Refining an antibody Fv against a bacterial acyl carrier protein

The target, a bacterial acyl carrier protein: MDNKDKVLDILKKYTAVCKEDITEKSEIYGDLAISSIKFYLMILDIESSFNIKFENVLIGSPEFNTVGSLIQHIIKVRCDKNE

The starting antibody Fv: VH: EVQLQQPGPVLVKPGASVRMSCKASGYTSDLYFWNWVKQSHGKSLEWIGIIGPDPDFIKYNQKFKGKATLTVDTSSSTAYMELNSLTSEDSAVYYCTRTDVPNGDDELKEYWGQGTSVTVSS VL: DVVLTQTPLSLPVNIGDQASISCKSTKSLYNSRIKDLLDWYLQKPGQSPQLLIYLASKRASGVPDRFSGSGSGTDFTLKISRVEAEDLGVYYCFQLGGDFTFGSGTKLEIK

The two are predicted to dock like this:
């Protein structure tokens, strides 16, 4: 399963938006309504599922604004960990 | 309303393993997480780990990596924790908790079992 | 690791008194999107812990409004405006900002 499919499978657990309506341009807070405790649980799920750790969950950071930017950030973090 | 049932007290010998269950009954949310918490006599609480309904979502407190193993059986709504290589320092009450996140809002509900007392004695 | 330090460790009160419990974190628990990742629990004698406050200030379902949480970043306070007999027990703060940890506990007891 590629990184995008794996991220979408995680995201669908935390949003009422149908999986087929989620795109890389979808805003995690604004379009998917993933905020507060749900956002934090999603981050923990991603960290566990990809075996990575985000430095100080930076919700205000652009990397967490959209599905596309999140996917790219996950890829970058995995590459930096030499996993 | 969810209720969590844990087994009664367990007396075990040093070096043994123990596996304890936590069975949920009642309404089940689509999004939920299990936690395990240790409380030694007269001491504070220690978080052991969290596990989702999906085995890919699991995280341990570093102090309990290698000591505790968390699993779930979603078909029976039961979480399990196994403690290995028991010593007297493992004697404690072990709580399971379940956090249910309803659809829509950021409301969550948290349920606690009554705890399982584990006594390690030679 | 994030360490939570509670003061006082023991808080003797009379029924009807106001009570105030402090929790200090070695690291900020503030996040701009989530706010403060700090919870408060009460463990009554012989019972399991129960959630009182989450996200520093939100009361859990069924928790009376005499309980209030405040603070941000590293300094947090739980207040009970008028203590009742059912409020006696040990109060714990709990942080979710990194690895999950509990505070040392504060025992609320009759003077």
């Amino acid at each position: 399963m590629d990184n995008k499919d794996k991220v979408l499978d995680i995201l669908k657990k935390y949003t009422a938006v149908c999986k087929e309506d989620i795109t890389e341009k979808s805003e995690i807070y604004g379009d998917l309504a993933i905020s507060s405790i749900k956002f934090y649980l999603m981050i923990l799920d991603i960290e566990s599922s990809f075996n990575i750790k985000f430095e100080n969950v930076l919700i205000g950071s652009p990397e967490f604004n959209t599905v596309g930017s999140l996917i790219q950030h996950i890829i970058k973090v995995r590459c930096d960990k030499n996993e | 309303e969810v209720q969590l049932q844990q087994p009664g007290p367990v007396l075990v010998k040093p070096g043994a393993s123990v596996r304890m269950s936590c069975k949920a009954s009642g309404y089940t949310s689509d999004l939920y997480f299990w936690n395990w918490v240790k409380q030694s006599h007269g001491k504070s609480l220690e978080w052991i780990g969290i596990i989702g309904p999906d085995p890919d979502f699991i995280k341990y407190n570093q102090k309990f990596k290698g000591k505790a193993t968390l699993t779930v059986d979603t078909s029976s709504s039961t979480a399990y924790m196994e403690l290995n290589s028991l010593t007297s320092e493992d004697s404690a009450v072990y709580y399971c908790t379940r956090t249910d996140v309803p659809n829509g809002d950021d409301e969550l509900k948290e349920y606690w079992g009554q705890g399982t007392s584990v006594t390690v004695s030679s | 690791d994030v360490v939570l330090t509670q003061t006082p460790l023991s808080l003797p009160v009379n029924i009807g008194d106001q009570a105030s419990i402090s929790c200090k974190s070695t690291k900020s628990l503030y996040n701009s999107r989530i706010k403060d990742l700090l919870d408060w629990y009460l463990q009554k004698p012989g019972q399991s812990p129960q959630l009182l406050i989450y996200l520093a200030s939100k009361r859990a379902s069924g928790v009376p409004d005499r309980f209030s949480g405040s603070g941000s970043g590293t300094d947090f306070t739980l207040k009970i405006s008028r203590v009742e007999a059912e409020d006696l027990g040990v109060y714990y703060c709990f942080q979710l900002g990194g690895d999950f940890t509990f505070g040392s506990g504060t025992k609320l007891e009759i003077k």

Binder residues carry the prefix H: (heavy chain) or L: (light chain) and are numbered sequentially along each chain; target residues have no prefix. The site was largely helical. The heavy chain covered K13, Y14 and a surface including I37, K38, L41 and L44, while the light chain met F39, Y40 and the stretch from V57 to N65. All structures and changes in binding came from computation, not measurement. Each step started from the baseline, the best design so far.

Step 1 made the replacements L:R33I/L:L96M/L:D99I. L:R33 had rested on F39 and hydrogen-bonded to N65 and the I59 backbone, L:L96 had a backbone hydrogen bond to Y40, and L:D99 had no regular partner. Due to these replacements, the predicted interaction was undermined, and the baseline stayed. No reliable pose emerged, though isoleucine could not have reproduced arginine's side-chain hydrogen bonds.

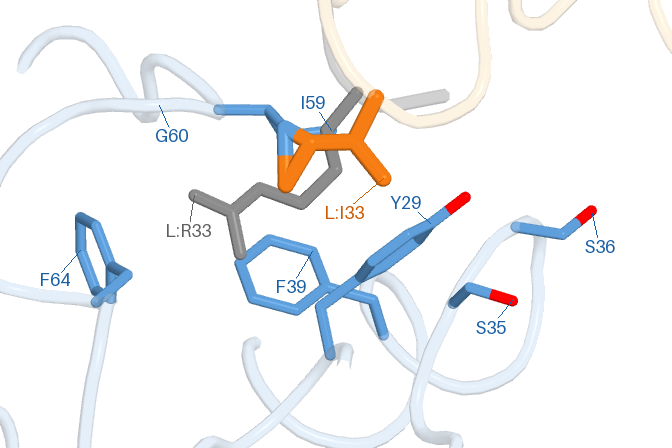
L:R33I near F39, I59 and G60, with the old side chain gray, the new one orange and target residues blue. The close-ups each come from a single predicted structure, whose polar contacts are dashed; some don't hold up in repeat predictions, and the text doesn't count them.

Step 2 combined H:N103L/L:L96M. H:N103 had only grazed K38, while L:L96 bonded through its backbone to Y40. Predicted binding after the pair improved, making this the baseline. H:L103 lay against Y14 and gained a backbone hydrogen bond to K38; L:M96 kept its bond and packed against I37 and Y40. Added hydrophobic contact probably helped, though neither replacement could be credited alone.

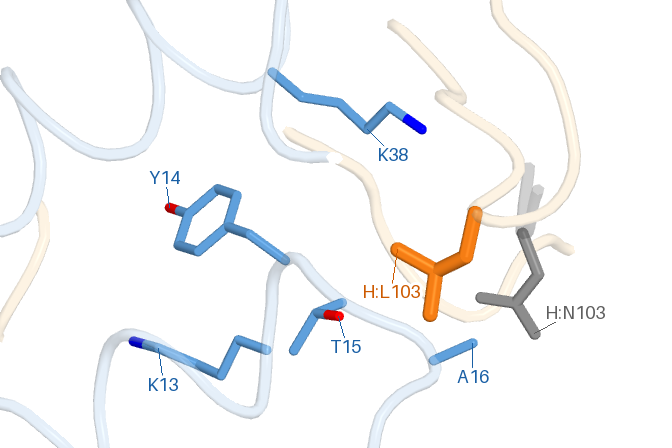
H:N103L beside Y14, T15 and K38.

Step 3 introduced H:V101I/H:P102S, where valine had leaned on K38 and proline had brushed it. The binder was now predicted to bind more readily, and both were kept. H:I101 still met K38, H:S102 had no consistent partner, and H:L103 lost its bond to K38, so the contacts did not explain the gain.

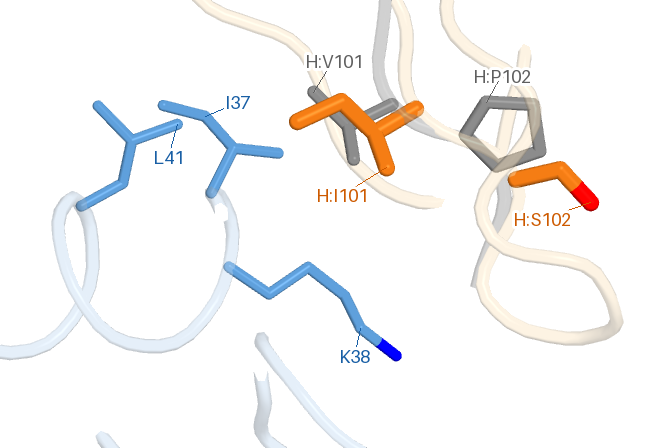
H:V101I/H:P102S with I37, K38 and L41.

Step 4 tested H:F33G/H:F57L. H:F33 had covered Y14 and L41, and H:F57 had covered L44 and D45. The computed verdict was strongly detrimental, and the pair was dropped. The complex could not be modelled confidently; removing both rings plausibly stripped away much of the hydrophobic contact.

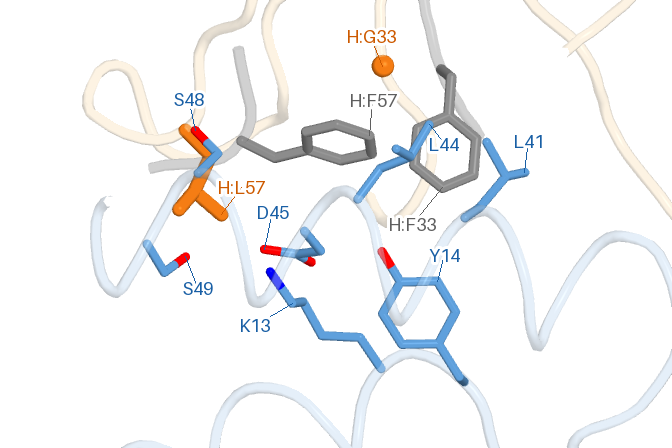
H:F33G/H:F57L overlaid on the baseline pose, near Y14, L41 and L44.

Step 5 made H:D106I/L:L37Y. The aspartate had formed a salt bridge with K38, and the leucine had sat against Y40. If so altered, the binder was expected to bind far worse, so the baseline stood. Without a dependable pose, lost polar contact and crowding at Y40 remained guesses.

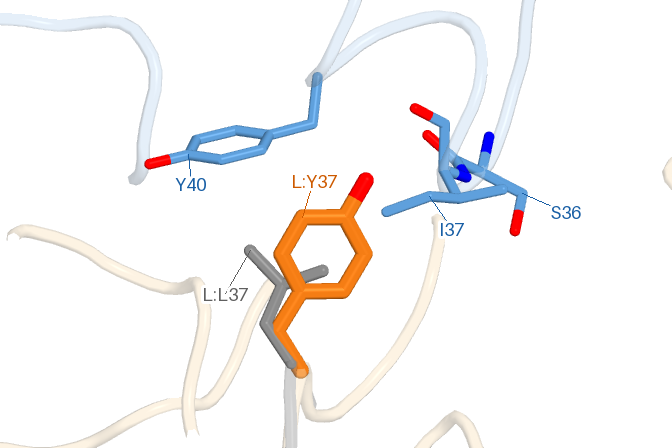
L:L37Y overlaid on the baseline pose, near S36, I37 and Y40.

Step 6 paired H:E110V/L:Y30S. H:E110 had no lasting target contact, and L:Y30 scarcely reached L58. With these swapped in, the binder ended up about level with the baseline in predicted binding, and neither was kept. Neither new residue engaged the target, suggesting peripheral positions, although contacts shifted elsewhere.

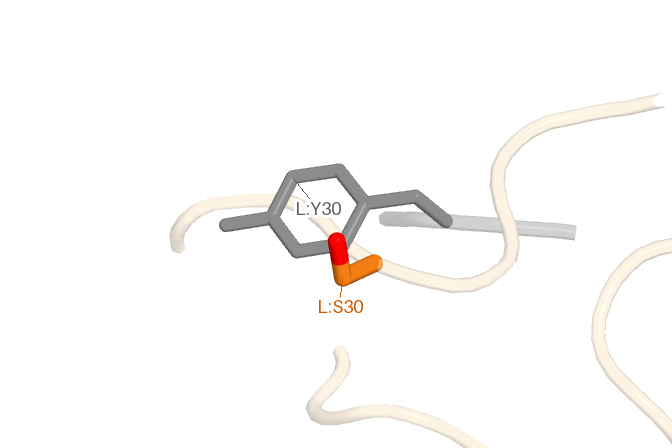
L:Y30S, with no target residue close enough to draw.

Step 7 introduced H:G52S/H:G104L at glycines lacking regular target contacts. The predicted interaction was essentially undisturbed, and the baseline remained. H:S52 stayed clear of the target, while H:L104 skimmed A16 and K38. Extra packing elsewhere, against A16, I37 and S48, apparently added little.

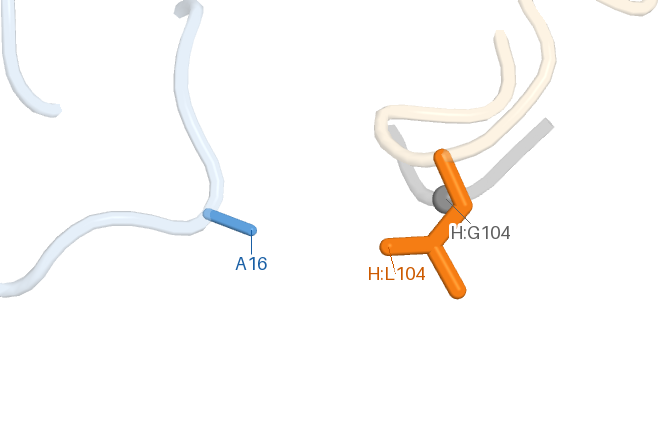
H:G104L beside A16.

Step 8 combined H:L31Y/H:L103Q/L:R33T. Both leucines had contacted Y14, and H:L31 also K38. L:R33 had lain against F39, G60 and F64, bonding to N65 and the S61 backbone. Predicted binding afterward was greatly reduced, and the set was discarded. H:Y31 moved to K13, H:Q103 bonded to the K12 and A16 backbones, and L:T33 made only glancing contacts. The new bonds probably could not repay the loss of Y14 packing and the arginine's network.

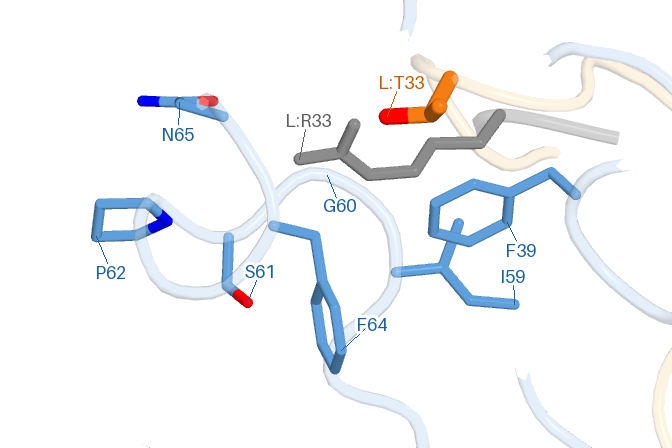
L:R33T among F39, G60, S61, F64 and N65.

Step 9 tested H:D106I/L:S32D. H:D106 had paired with K38, and L:S32 had lightly touched L58, I59 and G60. The binder was now predicted to bind much less readily, leaving the baseline in place. H:I106 lost the salt bridge and merely brushed S35 and S36, while L:D32 found no steady partner. H:D106I had now appeared in two large losses, suggesting that isoleucine suited this polar patch poorly, though it was never tested alone.

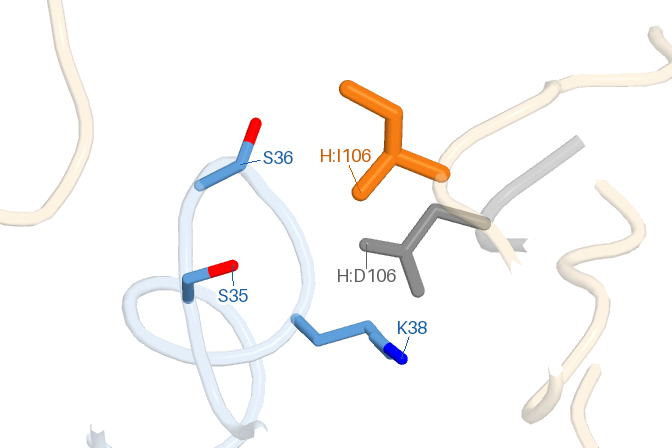
H:D106I with S35, S36 and K38.

Step 10 made H:I58K/H:I101Y. H:I58 had a backbone hydrogen bond to S48, and H:I101 rested on K38. The computed verdict was inconsequential, and neither was retained. H:Y101 spread across I37, K38 and L41, and nearby backbone bonds to K38 appeared, but the H:58 bond and the H:D106 salt bridge disappeared. Gains and losses may have cancelled.

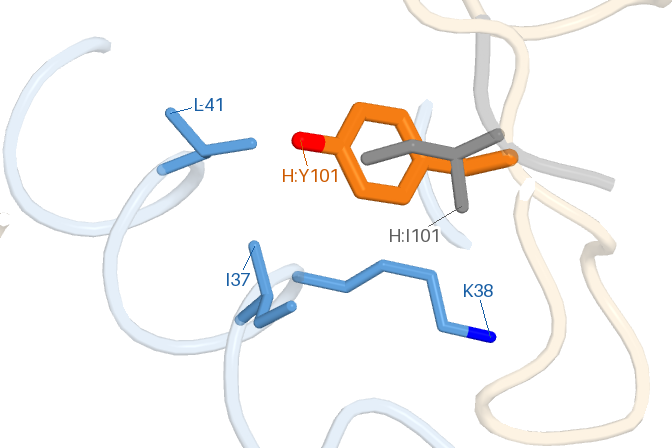
H:I101Y beside I37, K38 and L41.

Step 11 introduced H:L108Y/L:G98R/L:F100M. H:L108 had grazed I37, L:G98 had grazed Y40, and L:F100 had contacted Y40 and L44. If given this set, the binder was expected to bind better, and it became the baseline. H:Y108 settled against I37, L:R98 formed a salt bridge with E47 and a hydrogen bond to the F54 backbone, and L:M100 retained Y40. The longer reach of tyrosine and arginine plausibly outweighed the losses, which included the H:D106 salt bridge.

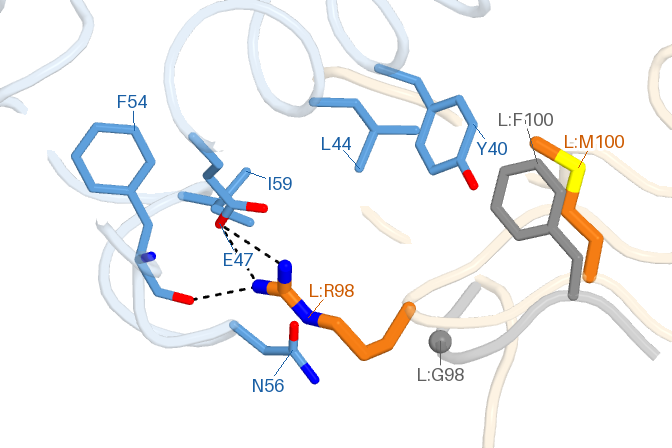
L:G98R/L:F100M with Y40, L44, E47 and F54.

Step 12 combined H:I101V/L:R33L/L:I34Y. H:I101 had touched I37 and K38, and L:I34 had touched F39 and Y40. L:R33 had packed against F39 and F64 and bonded to S36, I59, S61 and N65. With these swapped in, the design ended up a weaker predicted binder and was set aside. H:V101 lost I37, while L:Y34 added S36 and V57. L:L33 kept S36 and F39 and reached V57, but gave up the arginine's other partners, a likely cost.

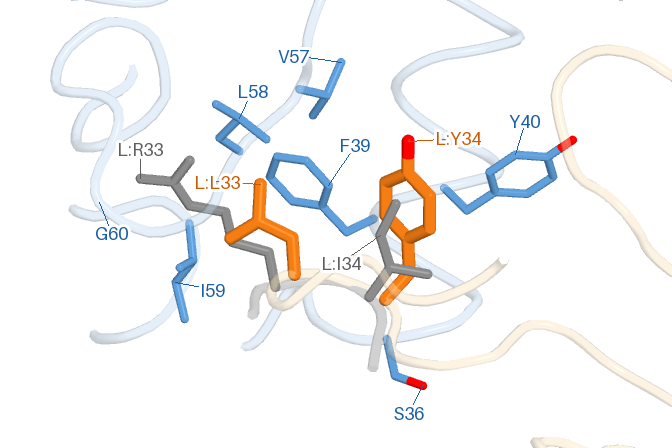
L:R33L/L:I34Y near S36, F39, Y40 and V57.

Step 13 tested L:Y30S/L:K35S, where neither old residue had consistently touched the target. Due to the pair, the modelled interaction was undermined, and the baseline held. The serines made little or no contact, but L:R33 lost F39 and its bonds to S36 and S61. The flanking residues may therefore have shaped its loop. Step 6 had tolerated L:Y30S, casting suspicion on L:K35S, although that baseline differed.

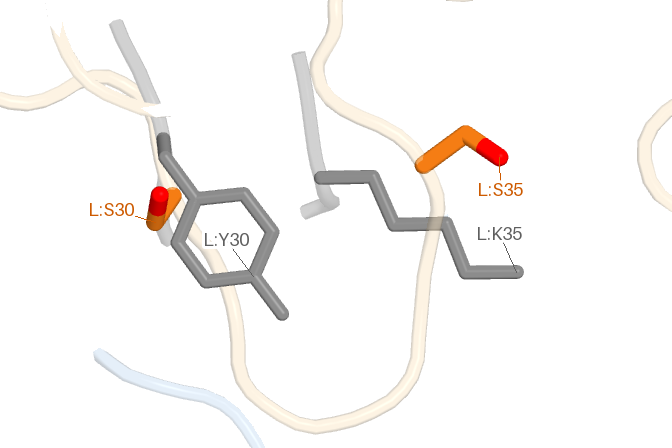
L:Y30S/L:K35S, with no target residue near enough to show.

Step 14 made H:F33Y/L:N31L. H:F33 had lain against Y14 and L41, while L:N31 had skimmed N56, I59 and G60. Predicted binding after the pair was reduced, and neither was adopted. H:Y33 kept L41 but lost Y14, and L:L31 scarcely reached V57. L:R33 also lost F39, S61 and F64, so the cost could have come from either chain.

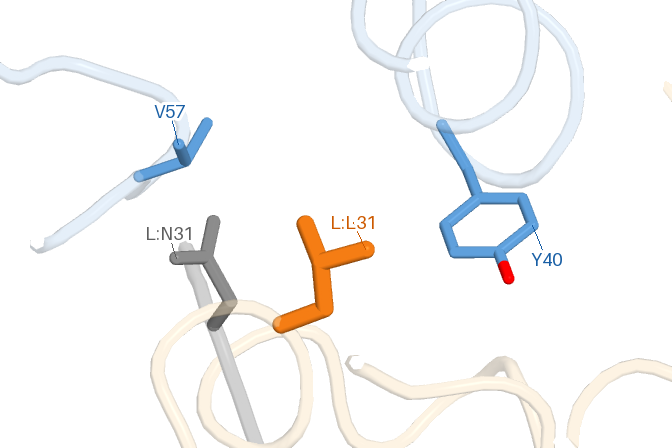
L:N31L near Y40 and V57, with the old binder overlaid on the new pose.

Step 15 introduced H:I58V/H:G104L/H:D106S. H:I58 had brushed S48 and H:G104 had brushed K38, while H:D106 bonded to S35 and rested on S36. The binder was now predicted to bind less readily, and the baseline stayed. H:V58 gained a backbone bond to S48, but H:L104 and H:S106 made only faint contacts, H:F57 lost L41, and H:S102 lost its bond to K38. Since step 7 had tolerated H:G104L, removing the aspartate was a plausible but unproven cause.

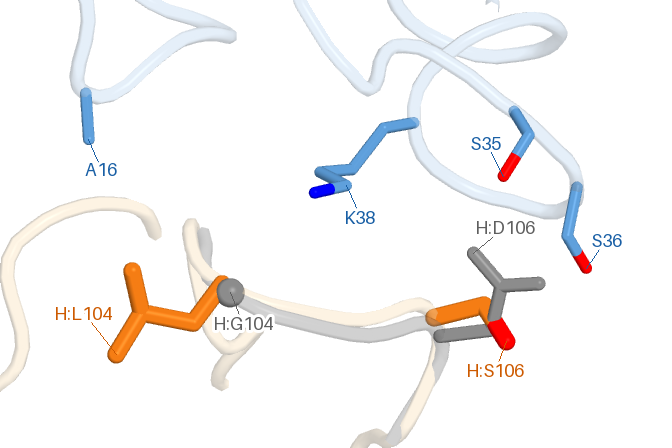
H:G104L/H:D106S with A16, S35, S36 and K38.

The best design came from step 11 and carried H:V101I/H:P102S/H:N103L/H:L108Y/L:L96M/L:G98R/L:F100M. It was predicted to bind far better than the start, with a confidently modelled interface.

Its sequence: VH: EVQLQQPGPVLVKPGASVRMSCKASGYTSDLYFWNWVKQSHGKSLEWIGIIGPDPDFIKYNQKFKGKATLTVDTSSSTAYMELNSLTSEDSAVYYCTRTDISLGDDEYKEYWGQGTSVTVSS VL: DVVLTQTPLSLPVNIGDQASISCKSTKSLYNSRIKDLLDWYLQKPGQSPQLLIYLASKRASGVPDRFSGSGSGTDFTLKISRVEAEDLGVYYCFQMGRDMTFGSGTKLEIK

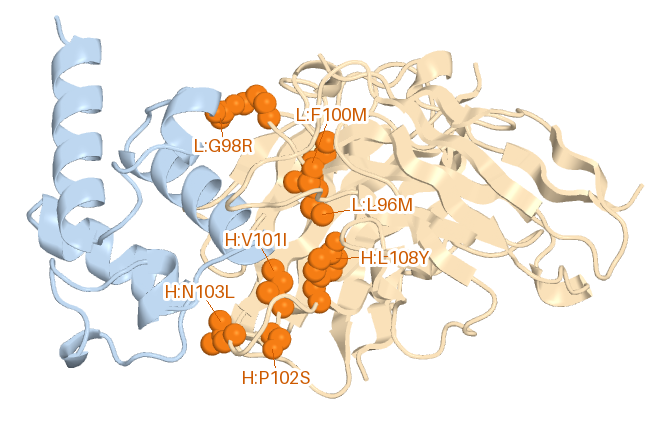
The whole final complex, with the target pale blue, the binder pale orange and side chains differing from the start as orange spheres.

For this target, the predictions favored broad hydrophobic coverage: phenylalanines at H:33 and H:57 over Y14, L41 and L44, leucines at H:31 and H:103 against Y14, and substantial nonpolar or aromatic side chains at H:101, H:108, L:34, L:37, L:96 and L:100 around I37 to Y40. They also favored polar anchors, namely arginine at L:33 for the I59 to N65 stretch, arginine at L:98 for E47, and aspartate at H:106 beside S35 and S36, although its salt bridge to K38 was dispensable.

Because replacements came in groups, these individual preferences remained inferences. The predictions disfavored sets that shrank the phenylalanine pair, gave up Y14 packing, replaced L:R33 or H:D106, or disturbed the loop presenting L:R33, even through residues that made no steady contact with the target themselves.